The target is an HPt domain-containing protein from Bacteroidota, possibly just one domain of it: MDSKKLFDLANLSEMLGGDKNAIYQMVKIFLQATPESMNELNICYKKNDLNGVSKLAHKLKSSIDIFCVNDIKQDIRRLENNTRDNINIDELPDLVQKINTILTLAIEQVKAEKEVLNKEFLQNENAQKV

The starting binder is a nanobody, numbered sequentially along its chain rather than by an antibody scheme: QVQLVESGGGLVQAGGSLRLSCAASGFTVSTTDAWWYRQAPGKEREWVAAILSSDDSTWYADSVKGRFTISRDNAKNTVYLQMNSLKPEDTAVYYCNVFVRQRGGWPDQYWGQGTQVTVSA

In silico complex, binder last:
């Protein structure tokens, strides 16, 4: 049973001063960009392009930190550093798999949160028109 | 060669149950995360459930929590989705998906061809 929330908007909210529209736009950007970056990282690794993996891991690190996907904070850093420095390469398959798994689950949770935020806007619009 | 074959779909009345199977070959299912997705006509494919290889934890979309159960049988190399209390909105083609780490290689996604589930009122 999944009872664990894999992300938290509190840091994003603090950064944006509680501006719900700005938070919603950042959530949209996360959902658009993050799956694309993860896919490109996977493509780079299949081609044994460790420099590409490192650059994509660096990009994903920012998204992971901002959305507080804390279960993979250290894994993404280890992936970035190890591929940059060409060390501990035997660990990369496990790192990539864990990052893919947790980030996919987190993305699905963030999608559900986006729908909650969207319903609040629709309800507010209907209340103003009544 | 990695292959996934879904089965167990069909026509069922609302409130009924079905068990979907995803038979795996070319890899050992216990070493992979396994996922179920579904796609209704005219809609985007949506995630349904997952079982993780790391700790056997199970995860569900809000729309199916309490009604669906993902499991696996390592002896049969098969992943299951038990669907109870079915509703017309569960009508979709159901796909299983795995991340497979082949020996000395890279984890990659593989999809089955899907099995149709139709729930009548």
């Amino acid at each position: 049973m999944d009872s664990k929330k894999l992300f938290d908007l509190a840091n994003l909210s603090e950064m944006l001063g509680g501006d719900k529209n700005a938070i919603y736009q950042m959530v949209k950007i996360f959902l658009q960009a993050t799956p694309e970056s993860m896919n490109e990282l996977n493509i780079c690794y299949k081609k044994n392009d460790l420099n590409g993996v490192s650059k994509l891991a660096h990009k994903l690190k920012s998204s992971i930190d901002i959305f507080c996907v804390n279960d993979i904070k250290q894994d993404i850093r280890r992936l970035e550093n190890n591929t940059r420095d060409n060390i501990n390469i035997d660990e990369l398959p496990d790192l990539v798999q864990k990052i893919n798994t947790i980030l996919t689950l987190a993305i699905e949770q963030v999608k559900a949160e986006k729908e909650v935020l969207n319903k609040e806007f629709l309800q507010n619009e209907n209340a103003q028109k009544v | 060669q990695v292959q996934l074959v879904e089965s167990g779909g069909g026509l069922v009345q609302a409130g009924g149950s079905l068990r979907l199977s995803c038979a795996a070959s070319g890899f050992t299912v216990s070493t992979t995360d396994a996922w179920w997705y579904r796609q209704a006509p005219g809609k985007e494919r949506e995630w349904v459930a997952a079982i993780l290889s790391s700790d056997d934890s199970t995860w569900y979309a809000d729309s199916v929590k309490g009604r669906f159960t993902i499991s696996r049988d390592n002896a049969k190399n098969t992943v299951y989705l038990q669907m109870n209390s079915l509703k017309p909105e569960d009508t979709a083609v159901y796909y299983c998906n795995v991340f497979v780490r082949q020996r000395g290689g890279w984890p990659d996604q593989y999809w089955g061809q899907g099995t149709q589930v139709t729930v009548s009122a």

The site is mostly helical. One target stretch supplies Y45 and K46, another runs from P93 to Q109, and a loop near the N-terminus adds K4 and L6. The nanobody's CDR1 and CDR2 meet the target around T101 and L105, with CDR2 also reaching the loop, while CDR3 covers Y45, K46, P93, D94 and N100. All structures and binding changes here come from computer prediction, not measurement. Each mutant carries replacements in the binder and is compared with the parent, the best design so far.

What happens when the starting binder receives T58W and W59F in CDR2, and P107S in CDR3?

Result: The mutant is predicted to bind far better and becomes the parent. W58 reaches target M1, where threonine had no stable partner. F59 keeps the contacts with target K4, L6 and L105 and adds S3, while S107 gives up proline's hold on target Y45 and P93. New hydrogen bonds join the binder's Y60 backbone to target S3 and binder R101 to target Q97. A fuller grip on the N-terminus may explain the gain, though no replacement is isolated.

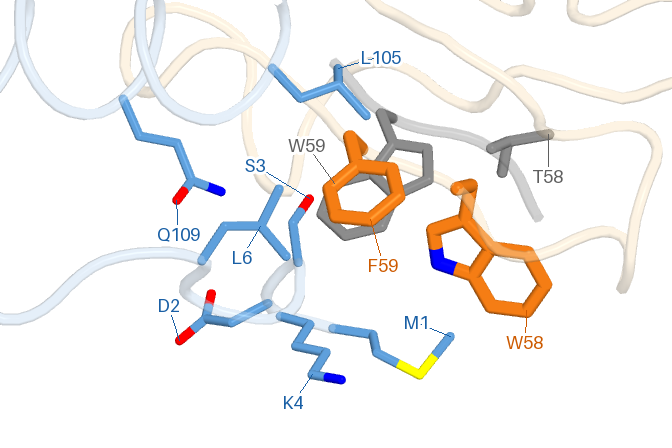
W59F and T58W near target M1, S3, K4, L6 and L105, with old side chains gray, new ones orange and target residues blue. The close-ups each come from a single predicted structure, whose polar contacts are dashed; only those that persist from model to model count as bonds in the text.

How does the parent respond to D33N in CDR1, with L52I and S53T in CDR2?

Result: These replacements are expected to hurt greatly. N33 retains the hydrogen bond to target T101, I52 touches L105 as well as T101, and T53 loses only a faint contact with Q97. Such small shifts do not explain the drop.

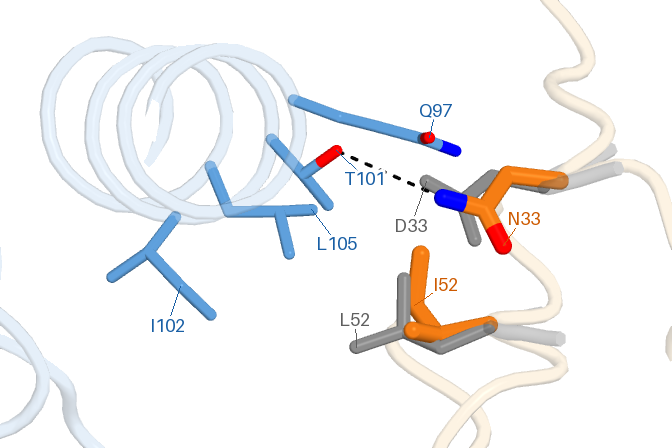
L52I and D33N beside target Q97, T101, I102 and L105.

What do L52K, S53T and, in CDR3, R101K do?

Result: They are predicted to destabilize the complex strongly, and no reliable binding arrangement emerges. The parent's R101 lies against target P93, forms a salt bridge with D94 and hydrogen-bonds to Q97. Lysine keeps the charge but may not serve both polar partners as arginine's branched tip does. Binder K52 also brings charge to a nonpolar contact with target T101.

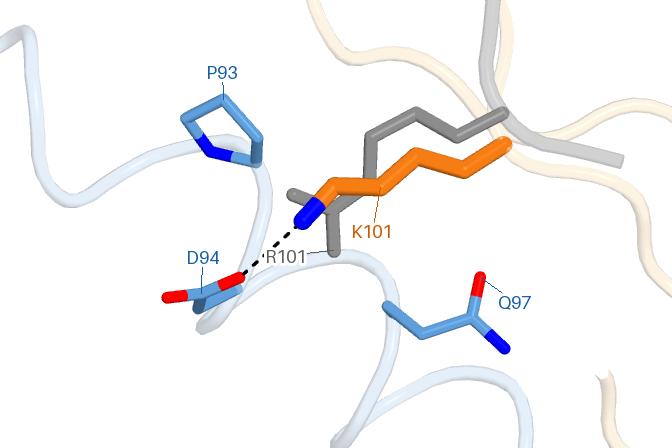
R101K with target P93, D94 and Q97.

Suppose CDR2 takes L52E, S53A and F59G. What follows?

Result: Predicted binding is far worse, and the binder's placement becomes uncertain. Glycine removes the ring that covered target S3, K4, L6 and L105, while glutamate replaces the leucine against target T101. Both losses of hydrophobic surface probably matter more than serine's light touch on target Q97.

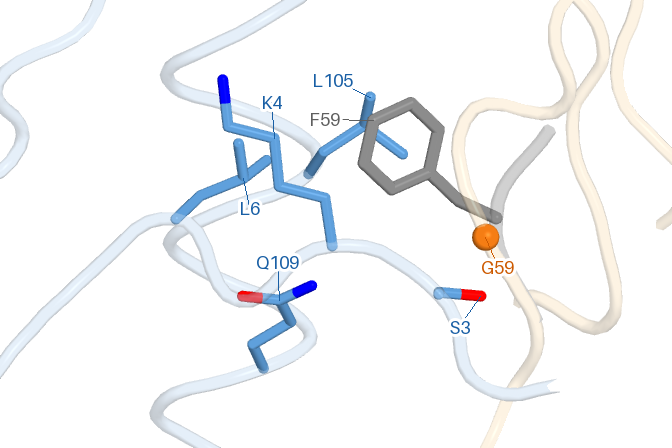
F59G laid onto the parent's pose, near target S3, K4, L6 and L105.

What is the effect of A50S and S53Q in CDR2, with D108I in CDR3?

Result: The mutant is predicted to bind worse. S50 grazes target L105 just as alanine did, and Q53 loses a marginal contact with target Q97. The clearest change is that uncharged I108 cannot keep the salt bridge with target K46, a likely contributor to the decline.

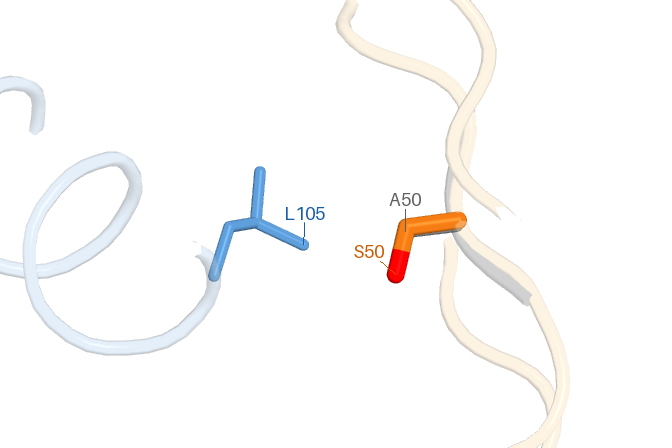
A50S next to target L105.

How do S57D and F59W in CDR2 fare alongside F99L in CDR3?

Result: The combination is expected to hurt severely, leaving no dependable model of the complex. Neither S57 nor F99 has a lasting target contact in the parent, and tryptophan at 59 already lay against the target loop in the starting binder. The contacts do not account for this outcome.

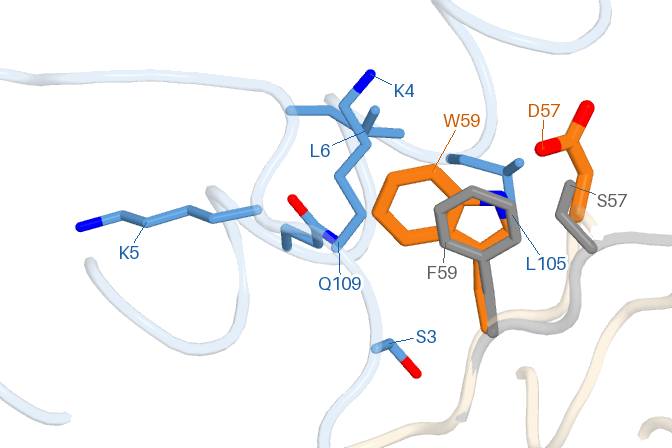
F59W and S57D laid onto the parent's pose, near target S3, K4, K5, L6 and L105.

What comes of D33S, R101T and, also in CDR3, G105A?

Result: Much weaker binding is predicted, without a settled docking position. Threonine is probably too short to span target P93, D94 and Q97, and serine may miss aspartate's hydrogen bond to target T101. Binder G105 only skims target Y45 and P93, but its flexibility could help CDR3 turn.

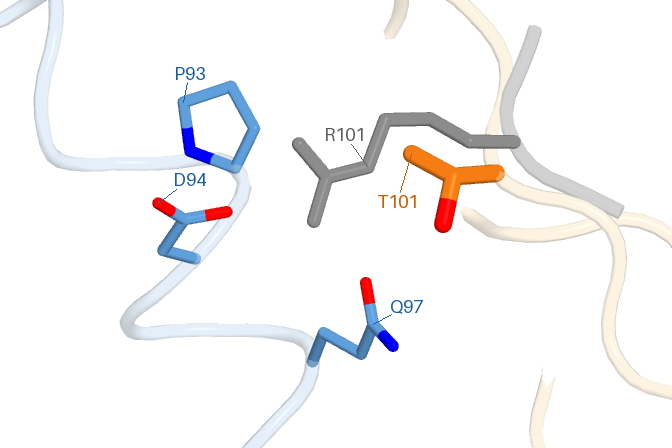
R101T laid onto the parent's pose, with target P93, D94 and Q97.

Where do F59I, R101V and D108R leave the design?

Result: They are predicted to destabilize the complex greatly, and its geometry is unresolved. Valine cannot form arginine's salt bridge with target D94, and R108 would face target K46 with a like charge. Isoleucine also lacks the flat ring that lay along the target loop.

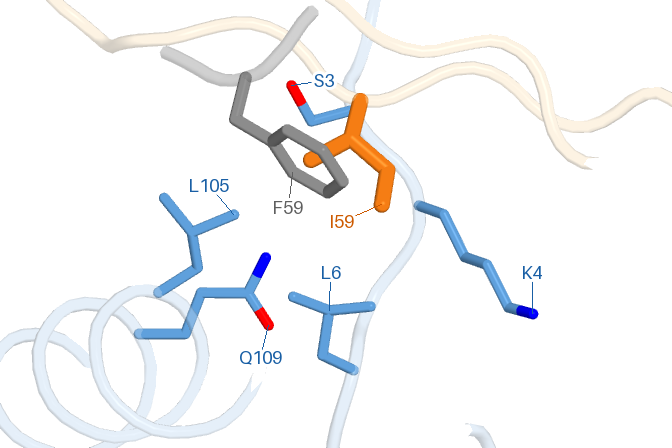
F59I near target S3, K4, L6 and L105.

What if D33E, L52E and F59L are combined?

Result: This mutant is predicted to bind far worse and cannot be placed with confidence. Binder D33 and L52 both meet target T101, so two glutamates here might crowd and repel each other. Leucine at 59 stays hydrophobic but offers target K4, L6 and L105 less surface.

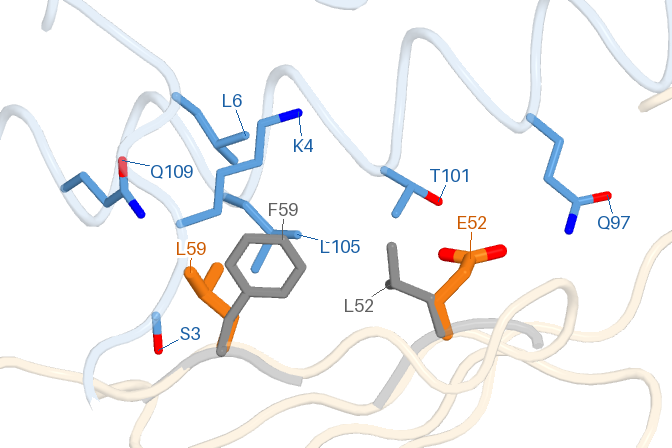
F59L and L52E laid onto the parent's pose, near target K4, L6, T101 and L105.

How does CDR3 respond to R101N, G104L and D108G?

Result: The changes are expected to hurt substantially. N101 still touches target P93 and hydrogen-bonds to D94 and Q97, and binder F99 gains a contact with Q97. However, the salt bridges to target D94 and K46 both disappear, as does glycine 104's slight contact with target Y45. Neutral hydrogen bonds may be poor substitutes for charge pairs here.

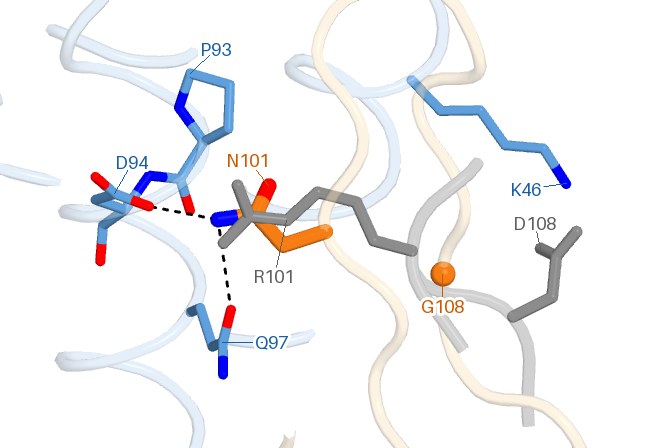
R101N and D108G with target K46, P93, D94 and Q97.

What happens with D33E and W35R in CDR1, plus G105E?

Result: A large loss of binding is predicted, with no trustworthy pose. The parent's W35 rests on target T101, T104 and L105, whose methyl groups suit a broad ring. Arginine would probably bury a charge there, while the glutamates could disturb the bond to target T101 and the shape of CDR3.

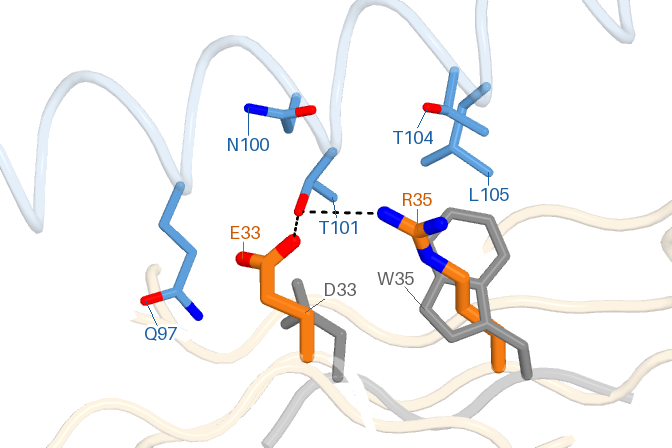
W35R and D33E beside target N100, T101, T104 and L105.

What do D33N, W58L and R101L do together?

Result: They are predicted to destabilize the complex sharply, leaving the binder's position in doubt. L101 could still touch target P93 but has no polar group for D94 or Q97, and L58 has less reach toward target M1. Asparagine at 33 kept its bond to target T101 earlier, though that mutant also fared badly.

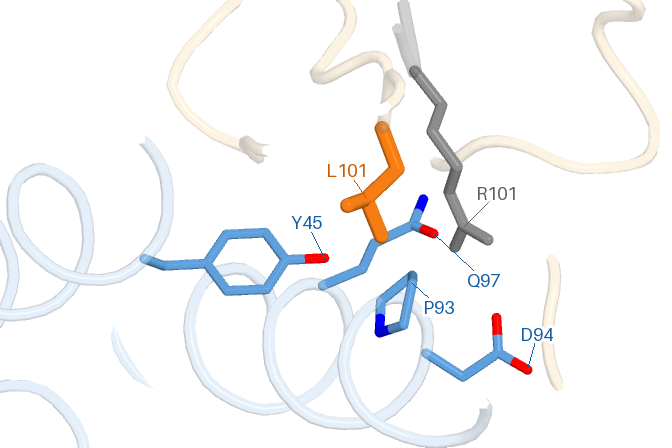
R101L with target Y45, P93, D94 and Q97.

Consider F59H, R101H and G105L. Which way does binding move?

Result: It is predicted to be far worse, and no convincing interface forms. Histidine at 59 offers a smaller, more polar ring to target L6 and L105. At 101 it is shorter than arginine and mostly neutral, probably a weak partner for target D94. Leucine at 105 may also constrain CDR3.

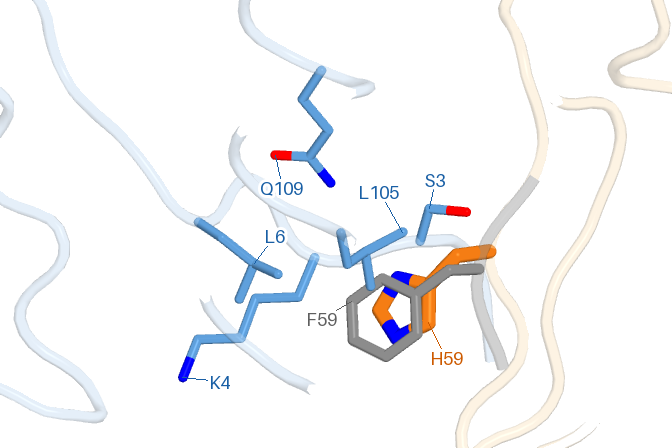
F59H near target S3, K4, L6 and L105.

What is the outcome of L52A and F59W, with W106R in CDR3?

Result: This set is expected to hurt greatly, and the bound arrangement is unclear. The parent's W106 lies against target Y45 and K46, so arginine would trade aromatic contact for a positive charge beside a lysine. Alanine at 52 probably falls short of target T101, whereas position 59 remains aromatic.

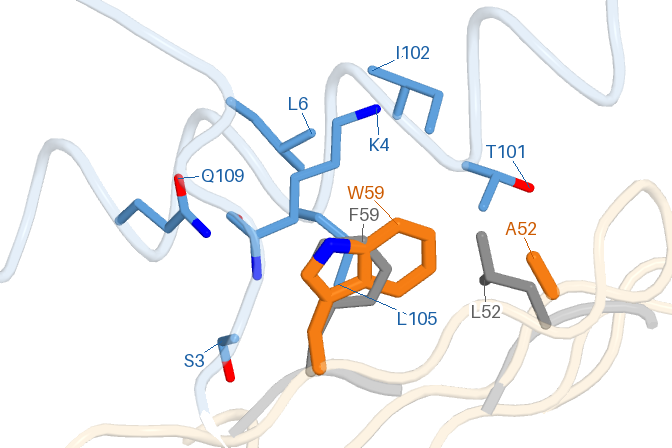
F59W and L52A near target K4, L6, T101 and L105.

How does the parent fare with F59W, S107L and D108E?

Result: The mutant is predicted to bind better and becomes the new parent. Where serine had no steady partner, L107 touches target V96 and N100 and makes a backbone hydrogen bond with N42. E108 preserves the salt bridge to target K46, and W59 covers the same residues as phenylalanine. Binder D33 and F99 gain contact with target T101 and N100 respectively, although binder Y60 loses its bond to target S3.

Leucine's new hydrophobic contact is a plausible source of the gain, but it is not tested alone. F59W also appears in two much poorer mutants, suggesting that its companions decide the outcome.

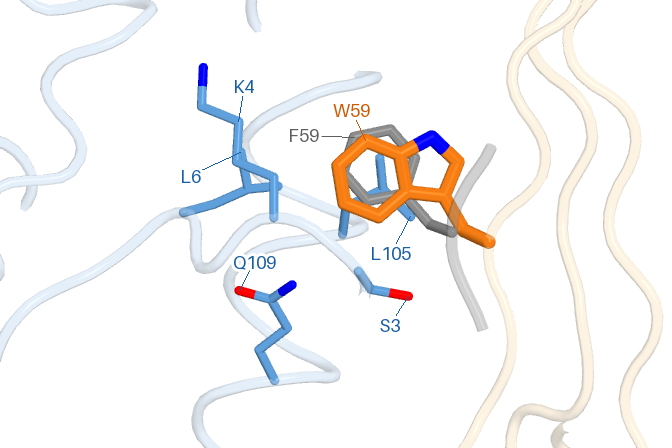
F59W near target S3, K4, L6 and L105.

What do S53H, W59D and R101Y do to this parent?

Result: Predicted binding falls steeply, and the binder finds no well-defined position. Aspartate strips the aromatic cover from target L6 and L105. Tyrosine lacks the charge to pair with target D94 and may not reproduce arginine's hydrogen bonds to Q97 and the P93 backbone. Binder S53 was only brushing Q97.

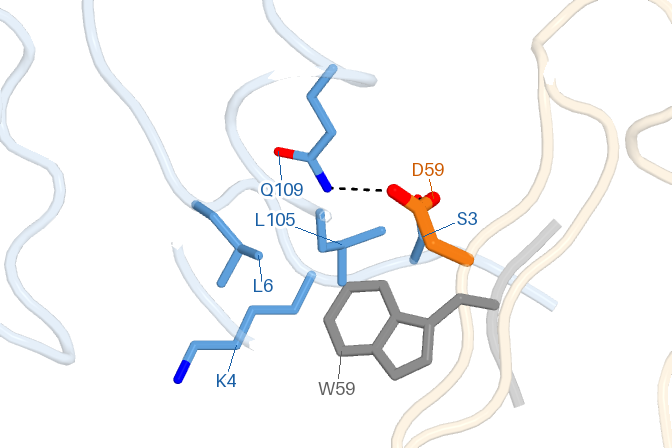
W59D near target S3, K4, L6 and L105.

What follows from W35F, L52Y and G105R?

Result: They are predicted to destabilize the complex markedly. F35 keeps target T104 and L105 and adds T101, while Y52 keeps T101 but loses L105. Binder R105 makes a backbone hydrogen bond with target Y45, and binder Y60 regains its bond to target S3. Binder L107 picks up target Q97 but loses its bond to N42. With gains and losses so mixed, the contacts do not explain the size of the drop.

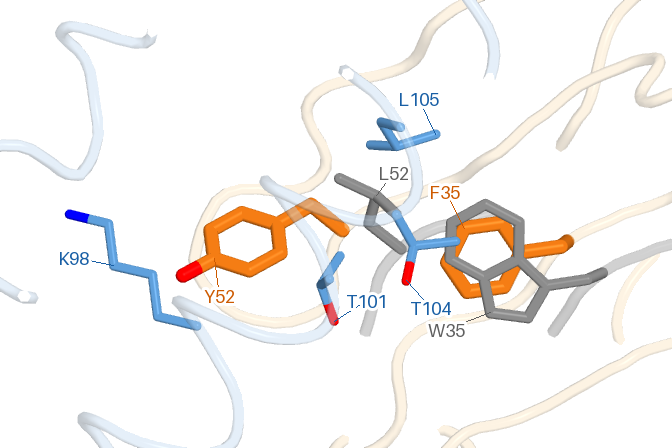
W35F and L52Y beside target K98, T101, T104 and L105.

The best design overall carries T58W, P107L and D108E, with position 59 back to tryptophan. It has a confidently modelled interface and is predicted to bind far better than the starting binder: QVQLVESGGGLVQAGGSLRLSCAASGFTVSTTDAWWYRQAPGKEREWVAAILSSDDSWWYADSVKGRFTISRDNAKNTVYLQMNSLKPEDTAVYYCNVFVRQRGGWLEQYWGQGTQVTVSA

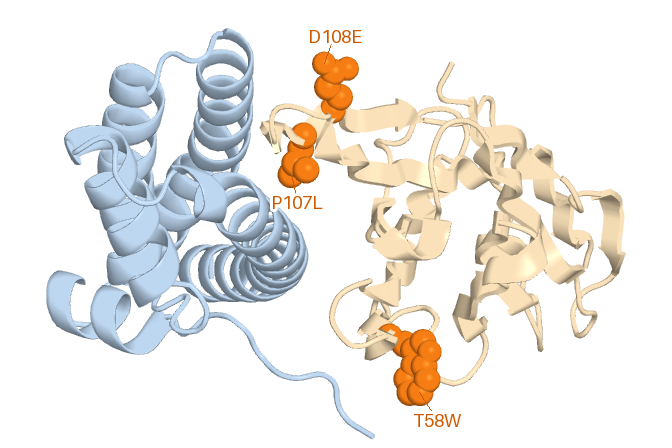
The whole final complex, with the target pale blue, the binder pale orange and side chains that differ from the start as orange spheres.

Because replacements come in groups, the preferences at single positions are inferences. The predictions favor hydrophobic cover for the target's T101, T104 and L105, supplied by binder W35 and L52, with D33 hydrogen-bonding to T101 and framework W47 against target E108. They favor tryptophan or phenylalanine at binder 59, spanning the target's N-terminal loop and L105. W58 is present in both improved designs, although its contact with target M1 does not persist.

In CDR3, the predictions favor arginine at 101 for target P93, D94 and Q97, tryptophan at 106 for target Y45 and K46, and an acidic side chain at 108 for K46. Binder L107 and F99 add nonpolar contact around target V96 and N100. The changes to avoid are charges at binder 35 or 52, small or polar residues at 59, and loss of either salt bridge. Even conservative replacements at 33, 52 and 101, and all those of the CDR3 glycines, appear only in mutants predicted to bind far worse.